Antibody Fv edits against cyanobacterial YjcQ

The antibody covers a patch of the Cyanophyceae protein YjcQ where a helix near the start of the chain meets the last helix and the tail beyond it. The surface mixes aromatic side chains with acidic and basic ones. All structures and outcomes here are computed, and none has been tested by experiment.

Target sequence, possibly one domain of the protein: MSIPTNERRDDIIYFLLNKVKHSEEPQNIEYFRQDFDGKIVEKDEVLKHLEYVMEKGYLKGEMMDGARASQQGDEAPFAVCKNAEITQEGLNVLRTDFFKV

Starting Fv: VH: EVQLVESGGALVQPGRSLRLSCAASGFTFSSTAMHWVRQAPGKGLEWVSGISISGSLTGYADSVKGRFTISRDNAKNSLYLQVNSLRAEDTALYYCVKFGYLRVNADDPPISFQYWGQGTLVTVSS VL: DIVMTQFPLSLPVTPGEPASISCRSSQSLLLGKGSNYLDWYLQKPGQSPQLLIYLASNRLSGVPDRFSGSGSGTDFTLKISRVEAEDVGVYYCMQDYDAFTFGQGTRLEIK

The predicted pose of the binder on its target:
């Protein structure tokens, strides 16, 4: 289910992909509030965008709700992507839609 | 027929401010990141700043952080660079630049800085 | 930051002869499925820079086939098989692996 264009946040997409852009092999990735560089984000928003980037083919892996994947209640991640791997499409969008920070 | 036309460069004293503009045409401005690159007279190229398609993300070279602010107005197809607290070392020709994007498949790599404006000159002198 | 080092800094060439410009990065530019995020630009006298080669070896459409790029990882080369008068200018490499940094430039001049 796609995110409507007016709810799509390119900063969230950037931070989701940027965390894995230099990975040489699939890895498990946890996304916490601090991964969004002080932007105001909500957990559901992060989950929807993670689904979006996976549907777009920018990121491979298995998406999980952070509360179900984490053992730490206080600092549960918003989301987990198991065996995460950025695709060439994801690398390309980082360059065309964003700049490397 | 991509066109990038910079303006706003001037001769100013240290500590002053300028606003540089870039008028864009010939492409979908709101669908590509934009950048500023500068070149001091007789010197090489330095990436200065970049901005994402919505403007929600910005980046800066260390030499300008805290003094320069990049912004864009997608309704006006315009890119801006606010340059504050100018120093002699900021003297340069400032280029508006963008990546080329070939097209067809999502797997096709972008073409790096294919499009450059003619630049606008900022001179900072006592 | 990734440091890009070019050599030579000055390259006088006799017309019709080959030229070779080297670029070295402080870390590997190889990413993804074996792409090297290294570009080559030419700035002719009085002009804006123009892209010649992207992703180490891809020649931009309209660039003469006497220009070729090669290399991988940290070491890259731009070659001009037969230098012409119109090739005069300053050549820059740039990495796009992490942020953007240019080499210091190589000035190509006719002897």
């Amino acid at each position: 289910m796609s995110i409507p264009t007016n709810e799509r946040r390119d900063d969230i997409i950037y931070f989701l992909l940027n965390k894995v852009k230099h990975s040489e092999e699939p890895q498990n990735i946890e996304y916490f509030r601090q991964d969004f560089d002080g932007k105001i984000v909500e957990k559901d928003e992060v989950l929807k965008h993670l689904e979006y980037v996976m549907e777009k083919g920018y990121l491979k892996g298995e998406m999980m709700d952070g509360a179900r994947a984490s053992q730490q209640g206080d600092e549960a991640p918003f989301a987990v992507c198991k065996n995460a791997e950025i695709t060439q499409e994801g690398l390309n969008v980082l360059r065309t839609d964003f700049f490397k920070v | 027929e991509v066109q990038l036309v910079e303006s706003g460069g001037a001769l100013v004293q240290p500590g002053r401010s300028l606003r540089l503009s870039c008028a864009a045409s010939g492409f979908t401005f709101s669908s590509t990141a934009m950048h500023w690159v500068r070149q001091a007279p007789g010197k090489g190229l330095e990436w200065v700043s970049g901005i994402s398609i919505s403007g929600s993300l910005t980046g800066y070279a260390d030499s300008v952080k805290g003094r320069f602010t990049i912004s864009r107005d997608n309704a006006k197809n315009s890119l801006y660079l606010q340059v504050n607290s100018l120093r002699a070392e900021d003297t340069a020709l400032y280029y508006c630049v963008k990546f080329g994007y070939l097209r067809v498949n999502a797997d096709d790599p972008p073409i790096s800085f294919q499009y450059w404006g003619q630049g606008t000159l900022v001179t900072v002198s006592s | 930051d990734i440091v890009m080092t070019q050599f030579p800094l000055s390259l006088p060439v006799t017309p019709g002869e080959p030229a070779s410009i080297s670029c070295r990065s402080s870390q590997s530019l190889l990413l993804g499925k074996g792409s090297n995020y290294l570009d080559w630009y030419l700035q002719k006298p009085g002009q804006s820079p123009q892209l010649l080669i992207y992703l180490a070896s891809n020649r931009l459409s309209g660039v003469p086939d006497r220009f070729s790029g090669s290399g991988s990882g940290t070491d890259f080369t731009l070659k001009i098989s037969r230098v012409e008068a119109e090739d005069v200018g300053v050549y820059y490499c740039m990495q796009d692996y992490d942020a953007f940094t240019f080499g210091q430039g190589t000035r190509l001049e006719i002897k």

Binder residues carry HC or LC, for heavy or light chain, and unprefixed residues are the target's. Numbering runs sequentially along each chain. Each mutant is built on and compared with the baseline, the best design so far.

Mutant 1 is HC G59->V/LC Y37->E. The glycine, in CDR-H2, grazes F99, and the tyrosine, in CDR-L1, rests on R95. Introduce the pair and what you get is a steep decline in predicted binding. No reliable pose emerges, so neither edit can be singled out.

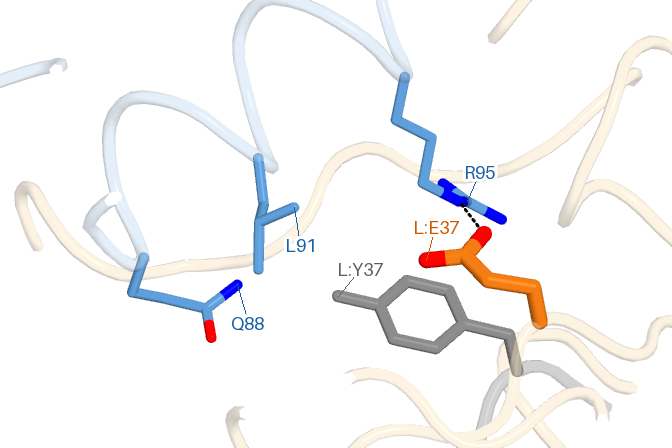
LC Y37->E beside Q88, L91 and R95, with the old side chain gray, the new one orange and target residues blue. Throughout, dashed lines are the polar contacts of just the one model drawn; the discussion ignores those that don't recur across predictions.

Mutant 2 is HC I53->K. This CDR-H2 isoleucine lies against D10 and D97 and shares a backbone hydrogen bond with D97. The predicted interaction between the target and this variant is essentially unaffected. Lysine stays against D10 and forms a salt bridge with D97, but the backbone bond goes, so gain and loss may cancel.

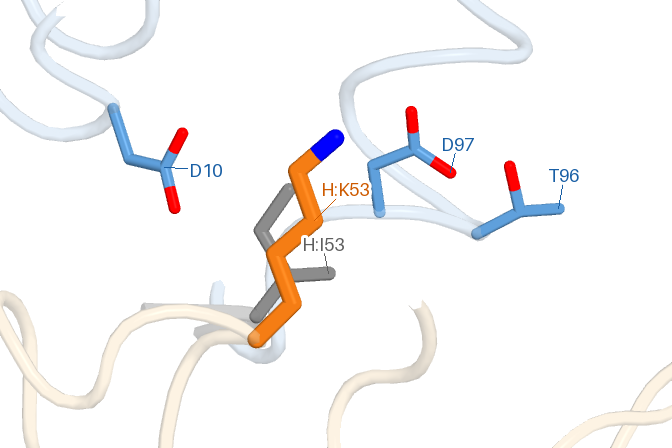
HC I53->K with D10, T96 and D97.

Mutant 3 is HC I53->K/HC G59->V, changing the residue against D10 and D97 and the glycine near F99. Assuming the binder acquires both, the complex is expected to be much less stable. It has no dependable pose. Since the lysine alone is tolerated, the valine is the likely difficulty on this baseline.

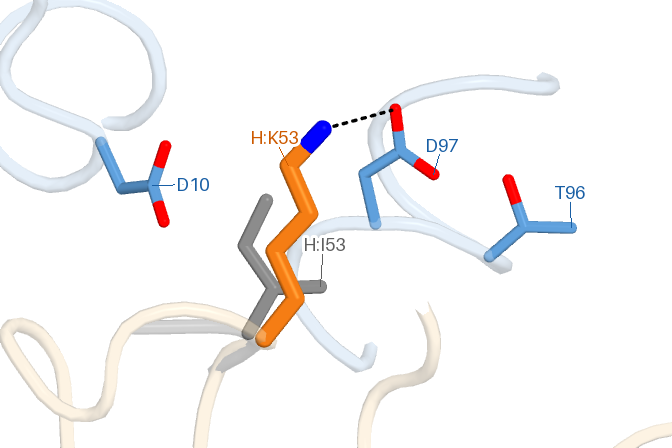
HC I53->K, drawn with D10, T96 and D97.

Mutant 4 is HC S52->M. The CDR-H2 serine hydrogen-bonds to D10 and sits against F98. With this edit comes a sharp fall in predicted binding, and no credible pose. Methionine lacks the hydroxyl and is probably too long for the space.

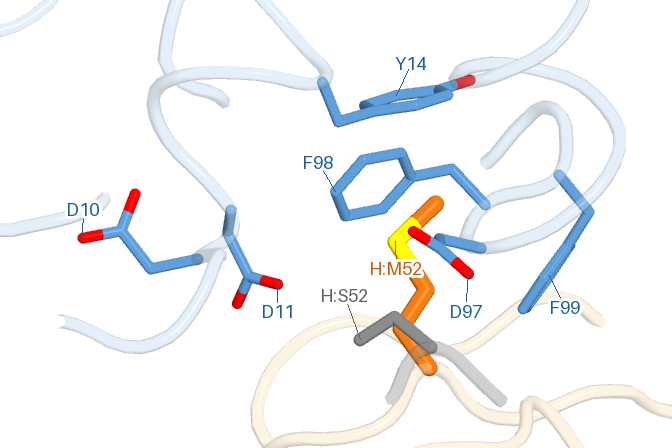
HC S52->M among D10, D11, Y14, D97, F98 and F99.

Mutant 5 is HC D107->E, in CDR-H3, where the aspartate makes a backbone hydrogen bond to N92. The modelled interaction is about the same. That bond survives, and the longer acid approaches the like charge of E89 at no evident cost.

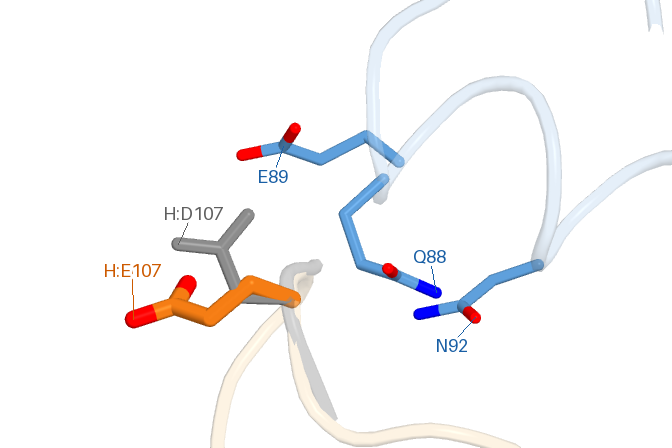
HC D107->E near Q88, E89 and N92.

Mutant 6 is HC I53->K/LC D98->E. The isoleucine contacts D10 and D97, while the CDR-L3 aspartate leans on H22. With both edits, the complex is predicted to be about as stable as before. The lysine pairs with D97, this time keeping the backbone bond, the glutamate reaches K21, and HC T32 bonds to the T96 backbone. Exposed salt bridges often barely repay the cost of displacing water, which may apply here.

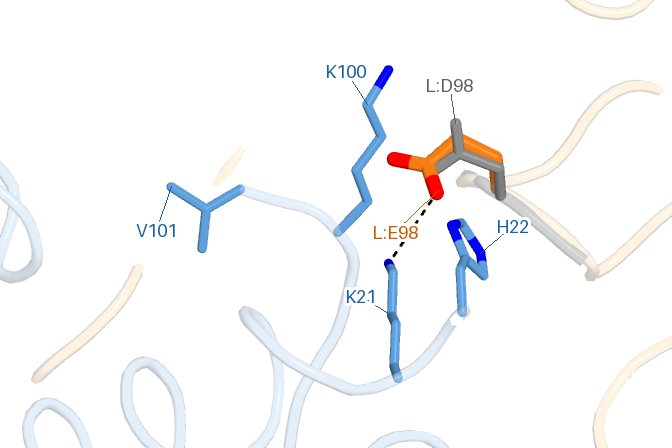
LC D98->E with K21, H22, K100 and V101.

Mutant 7 is HC D107->N/HC P109->Q, both in CDR-H3. The aspartate has its backbone bond to N92, which the proline only brushes. Introduce these and you get an improvement in predicted binding, so both enter the baseline. Asparagine just reaches E89, glutamine just reaches N92, and both the backbone bond and the contact of HC Y101 with T96 disappear. The contacts do not explain the gain.

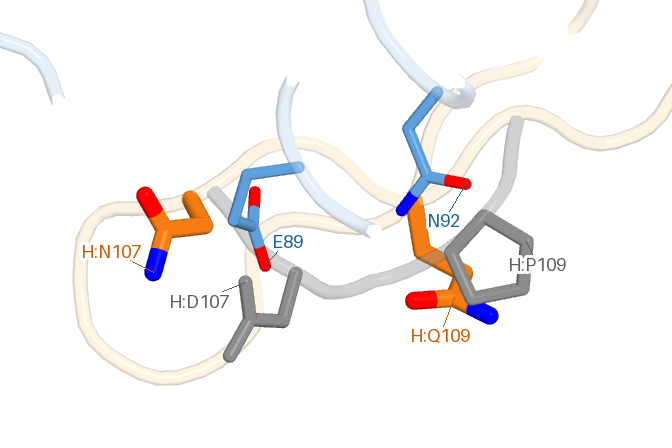
HC D107->N/HC P109->Q near E89 and N92, with the old binder laid onto the new pose.

Mutant 8 is HC I53->K/LC L31->E/LC D98->E/LC F100->Y. In this baseline the isoleucine touches D10 and the CDR-L1 leucine lies on H22 and L91, while the two CDR-L3 residues make no lasting contact. The predicted interaction benefits, and all four edits are carried forward. HC K53 holds D97 by salt bridge and backbone bond. Both glutamates hydrogen-bond to H22, and LC E98 also pairs with K21. LC Y100 settles against F99 and K100 and bonds to the K100 backbone, a plausible use of its added hydroxyl. CDR-H2 meanwhile loses three hydrogen bonds to D10. A better hold on the tail and the H22 loop may outweigh that loss, though no edit is isolated.

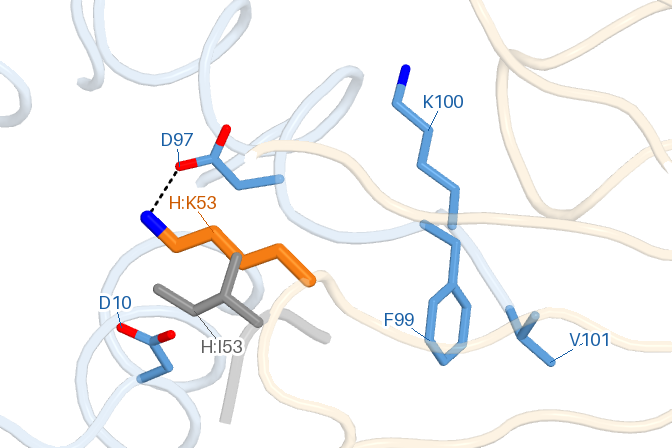
HC I53->K, shown with D10, D97, F99, K100 and V101.

Mutant 9 is HC A33->R/HC L57->V/HC P110->D/LC Y100->E. The CDR-H1 alanine bonds to the T96 backbone and touches F98, and the CDR-H2 leucine nestles among D11, Y14, F15, F98 and F99. The CDR-H3 proline covers N92, R95 and T96, and the tyrosine holds F99 and K100. Should the binder acquire all four, the modelled complex will be far less stable. No trustworthy pose remains. Charging three packing positions while shortening a fourth offers several possible causes, which cannot be separated.

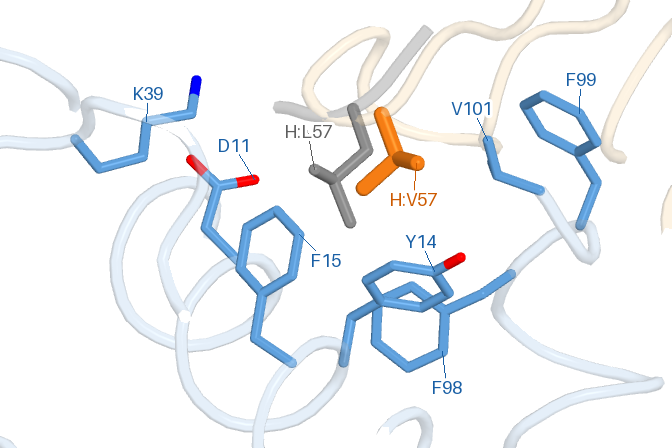
HC L57->V among D11, Y14, F15, K39, F98, F99 and V101.

Mutant 10 is HC G59->V alone, at the glycine that skims F99. Introduce it and the result is better predicted binding, making this the baseline. Valine packs against F99 and V101, while HC W47 leaves V101 and LC E31 gains a salt bridge with K100. The added nonpolar contact probably helps. The same edit is part of the heavy predicted losses in mutants 1 and 3, so its value appears to depend on the intervening edits, perhaps through how they seat the tail.

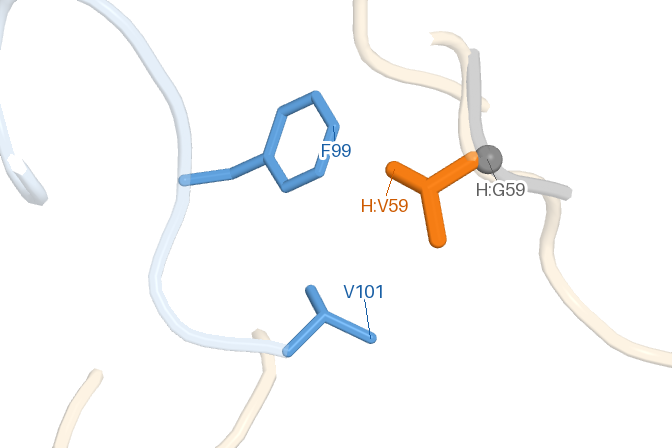
HC G59->V beside F99 and V101.

Mutant 11 is HC S54->N/HC P110->Q/LC Y37->M/LC Y100->V. The CDR-H2 serine hydrogen-bonds to D10, and the proline covers N92, R95 and T96. LC Y37 lies on R95, and LC Y100 holds F99 and the K100 backbone. The predicted interaction suffers badly. The pose shifts, all four new residues make faint contact or none, and HC T32 and HC A33 lose their bonds to T96. Giving up several fitted contacts at once is the likely cause.

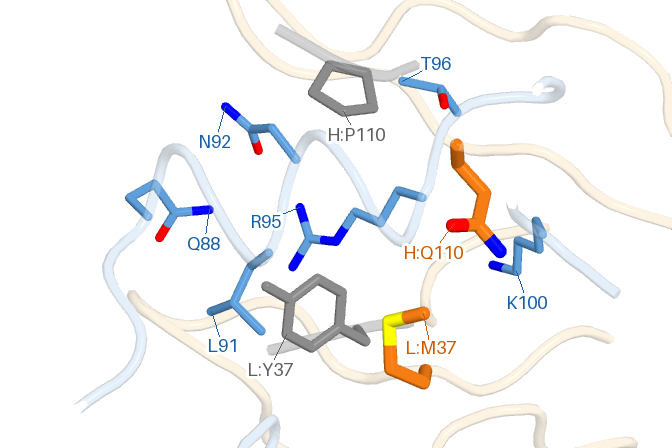
LC Y37->M/HC P110->Q with Q88, L91, N92, R95, T96 and K100.

Mutant 12 is HC N107->D/LC Y37->E. The asparagine has no persistent contact, and the tyrosine rests on R95. Assuming the binder takes both, the complex is expected to be more stable, and the baseline adopts them. The restored aspartate stays clear of the target, while the glutamate forms salt bridges with R95 and K100. An acid between two bases is the likelier source of the gain, although it is not tested alone. Its presence in mutant 1 shows how little a combined outcome says about one edit.

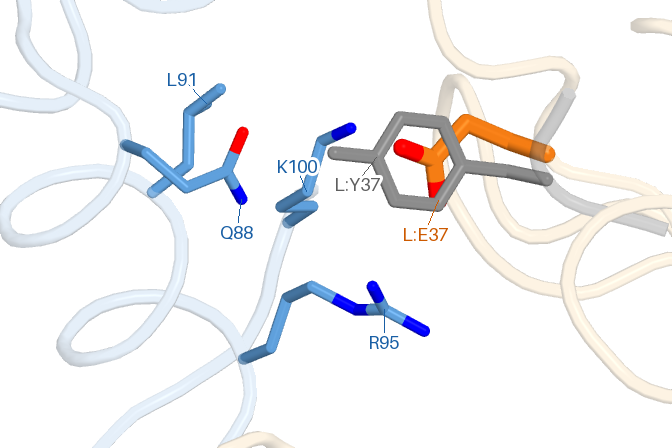
LC Y37->E with Q88, L91, R95 and K100.

Mutant 13 is HC L57->M/LC Y97->H. The leucine contacts D11, Y14, F15, F98 and F99, and the CDR-L3 tyrosine lies against H22. These edits bring no real shift in predicted binding. Methionine keeps all those neighbours except F98, and histidine stays on H22. A flexible nonpolar chain and another ring seem to be adequate substitutes.

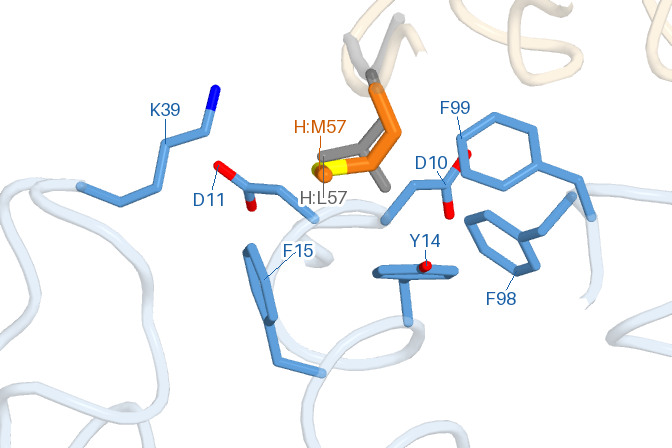
HC L57->M among D10, D11, Y14, F15, K39, F98 and F99.

Mutant 14 is HC L57->W/HC T58->S, changing the same leucine and the adjacent threonine, which hardly reaches F99. The modelled interaction suffers greatly. Tryptophan also gives up F98, but extends to K39, and HC S56 loses its backbone bond to that lysine. Serine remains peripheral. As methionine is tolerated without F98, the rigid bulk of tryptophan is the more probable problem.

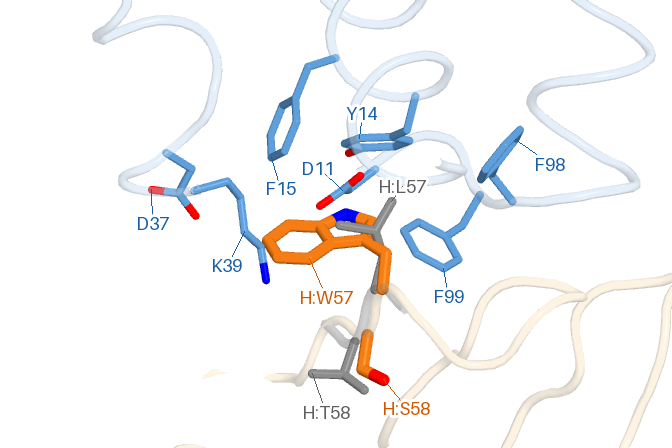
HC L57->W/HC T58->S with D11, Y14, F15, D37, K39, F98 and F99.

Mutant 15 is HC H35->V/LC L55->V. The CDR-H1 histidine lightly touches F98 and F99, and the CDR-L2 leucine has no regular contact. With both valines, the complex is predicted to be much less stable. HC V35 loses touch, LC V55 grazes R95, and the pose moves, breaking the hydrogen bonds to the T96 and D97 backbone. One or both original residues may support the binding loops despite making little contact themselves.

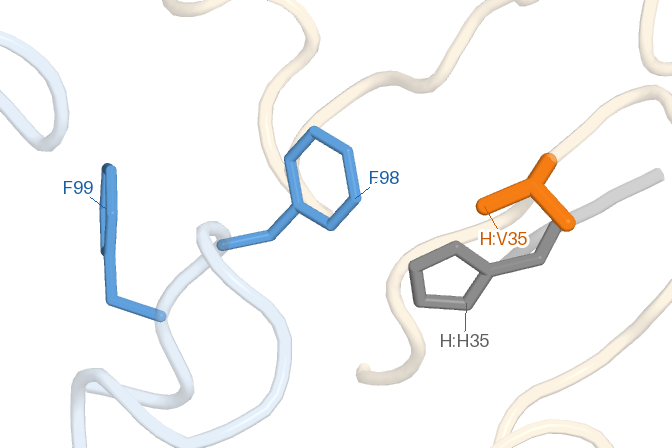
HC H35->V near F98 and F99.

Mutant 16 is HC F99->L/HC P110->F. Both CDR-H3 residues press on R95, and the proline also meets N92. Introduce the two and what follows is a large drop in predicted binding. Leucine scarcely reaches R95, the new phenylalanine touches R95 but not N92, and the bonds from HC T32 and HC A33 to T96 vanish. The original ring and proline probably help seat the last helix.

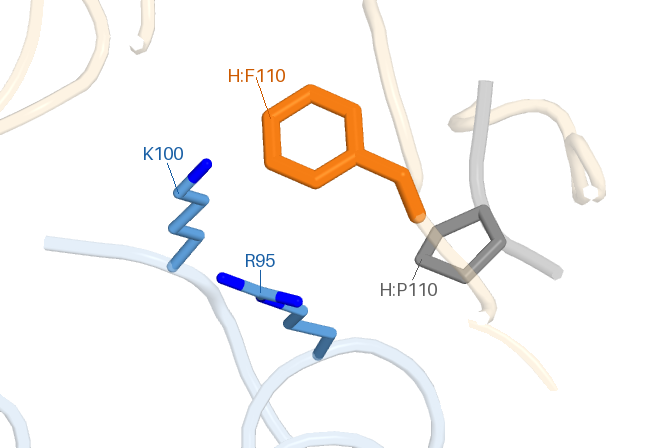
HC P110->F with R95 and K100, the old binder laid onto the new pose.

Mutant 17 is LC D96->R. This CDR-L3 aspartate makes only slight contact with K100. The predicted interaction suffers severely. Arginine lands close to R95, so repulsion at this basic patch is the likely reason.

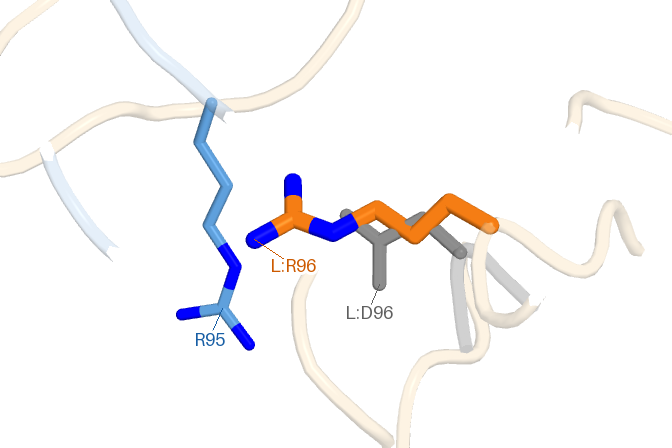
LC D96->R beside R95.

The best design is mutant 12, which has a confidently modelled interface and is predicted to bind far better than the start. It carries HC I53->K/HC G59->V/HC P109->Q/LC L31->E/LC Y37->E/LC D98->E/LC F100->Y.

Final Fv: VH: EVQLVESGGALVQPGRSLRLSCAASGFTFSSTAMHWVRQAPGKGLEWVSGISKSGSLTVYADSVKGRFTISRDNAKNSLYLQVNSLRAEDTALYYCVKFGYLRVNADDQPISFQYWGQGTLVTVSS VL: DIVMTQFPLSLPVTPGEPASISCRSSQSLLEGKGSNELDWYLQKPGQSPQLLIYLASNRLSGVPDRFSGSGSGTDFTLKISRVEAEDVGVYYCMQDYEAYTFGQGTRLEIK

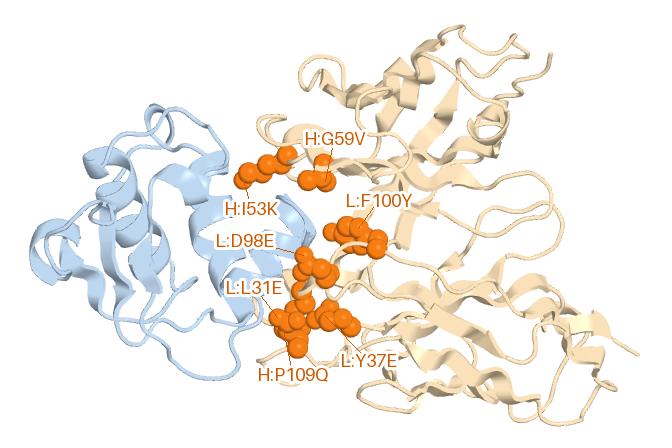
The whole final complex, with the target pale blue, the binder pale orange and side chains that differ from the start as orange spheres.

The predictions favor nonpolar cover for Y14, F15, F98, F99 and V101: leucine or methionine at HC 57, tyrosine at LC 100 and, with the other retained edits present, valine at HC 59. They favor keeping HC A33 and HC S52 small beside F98, and HC F99 and HC P110 against R95. Acids at LC 31, LC 37 and LC 98 complement K21, H22, R95 and K100, while lysine at HC 53 matches D97 but adds little alone.

The changes to avoid, on the same predictions, are a positive charge at LC 96, a long side chain at HC 52 and probably tryptophan at HC 57. Combinations that disturb the hydrogen bonds to the T96 backbone also fare poorly, even when the edited residues hardly touch the target.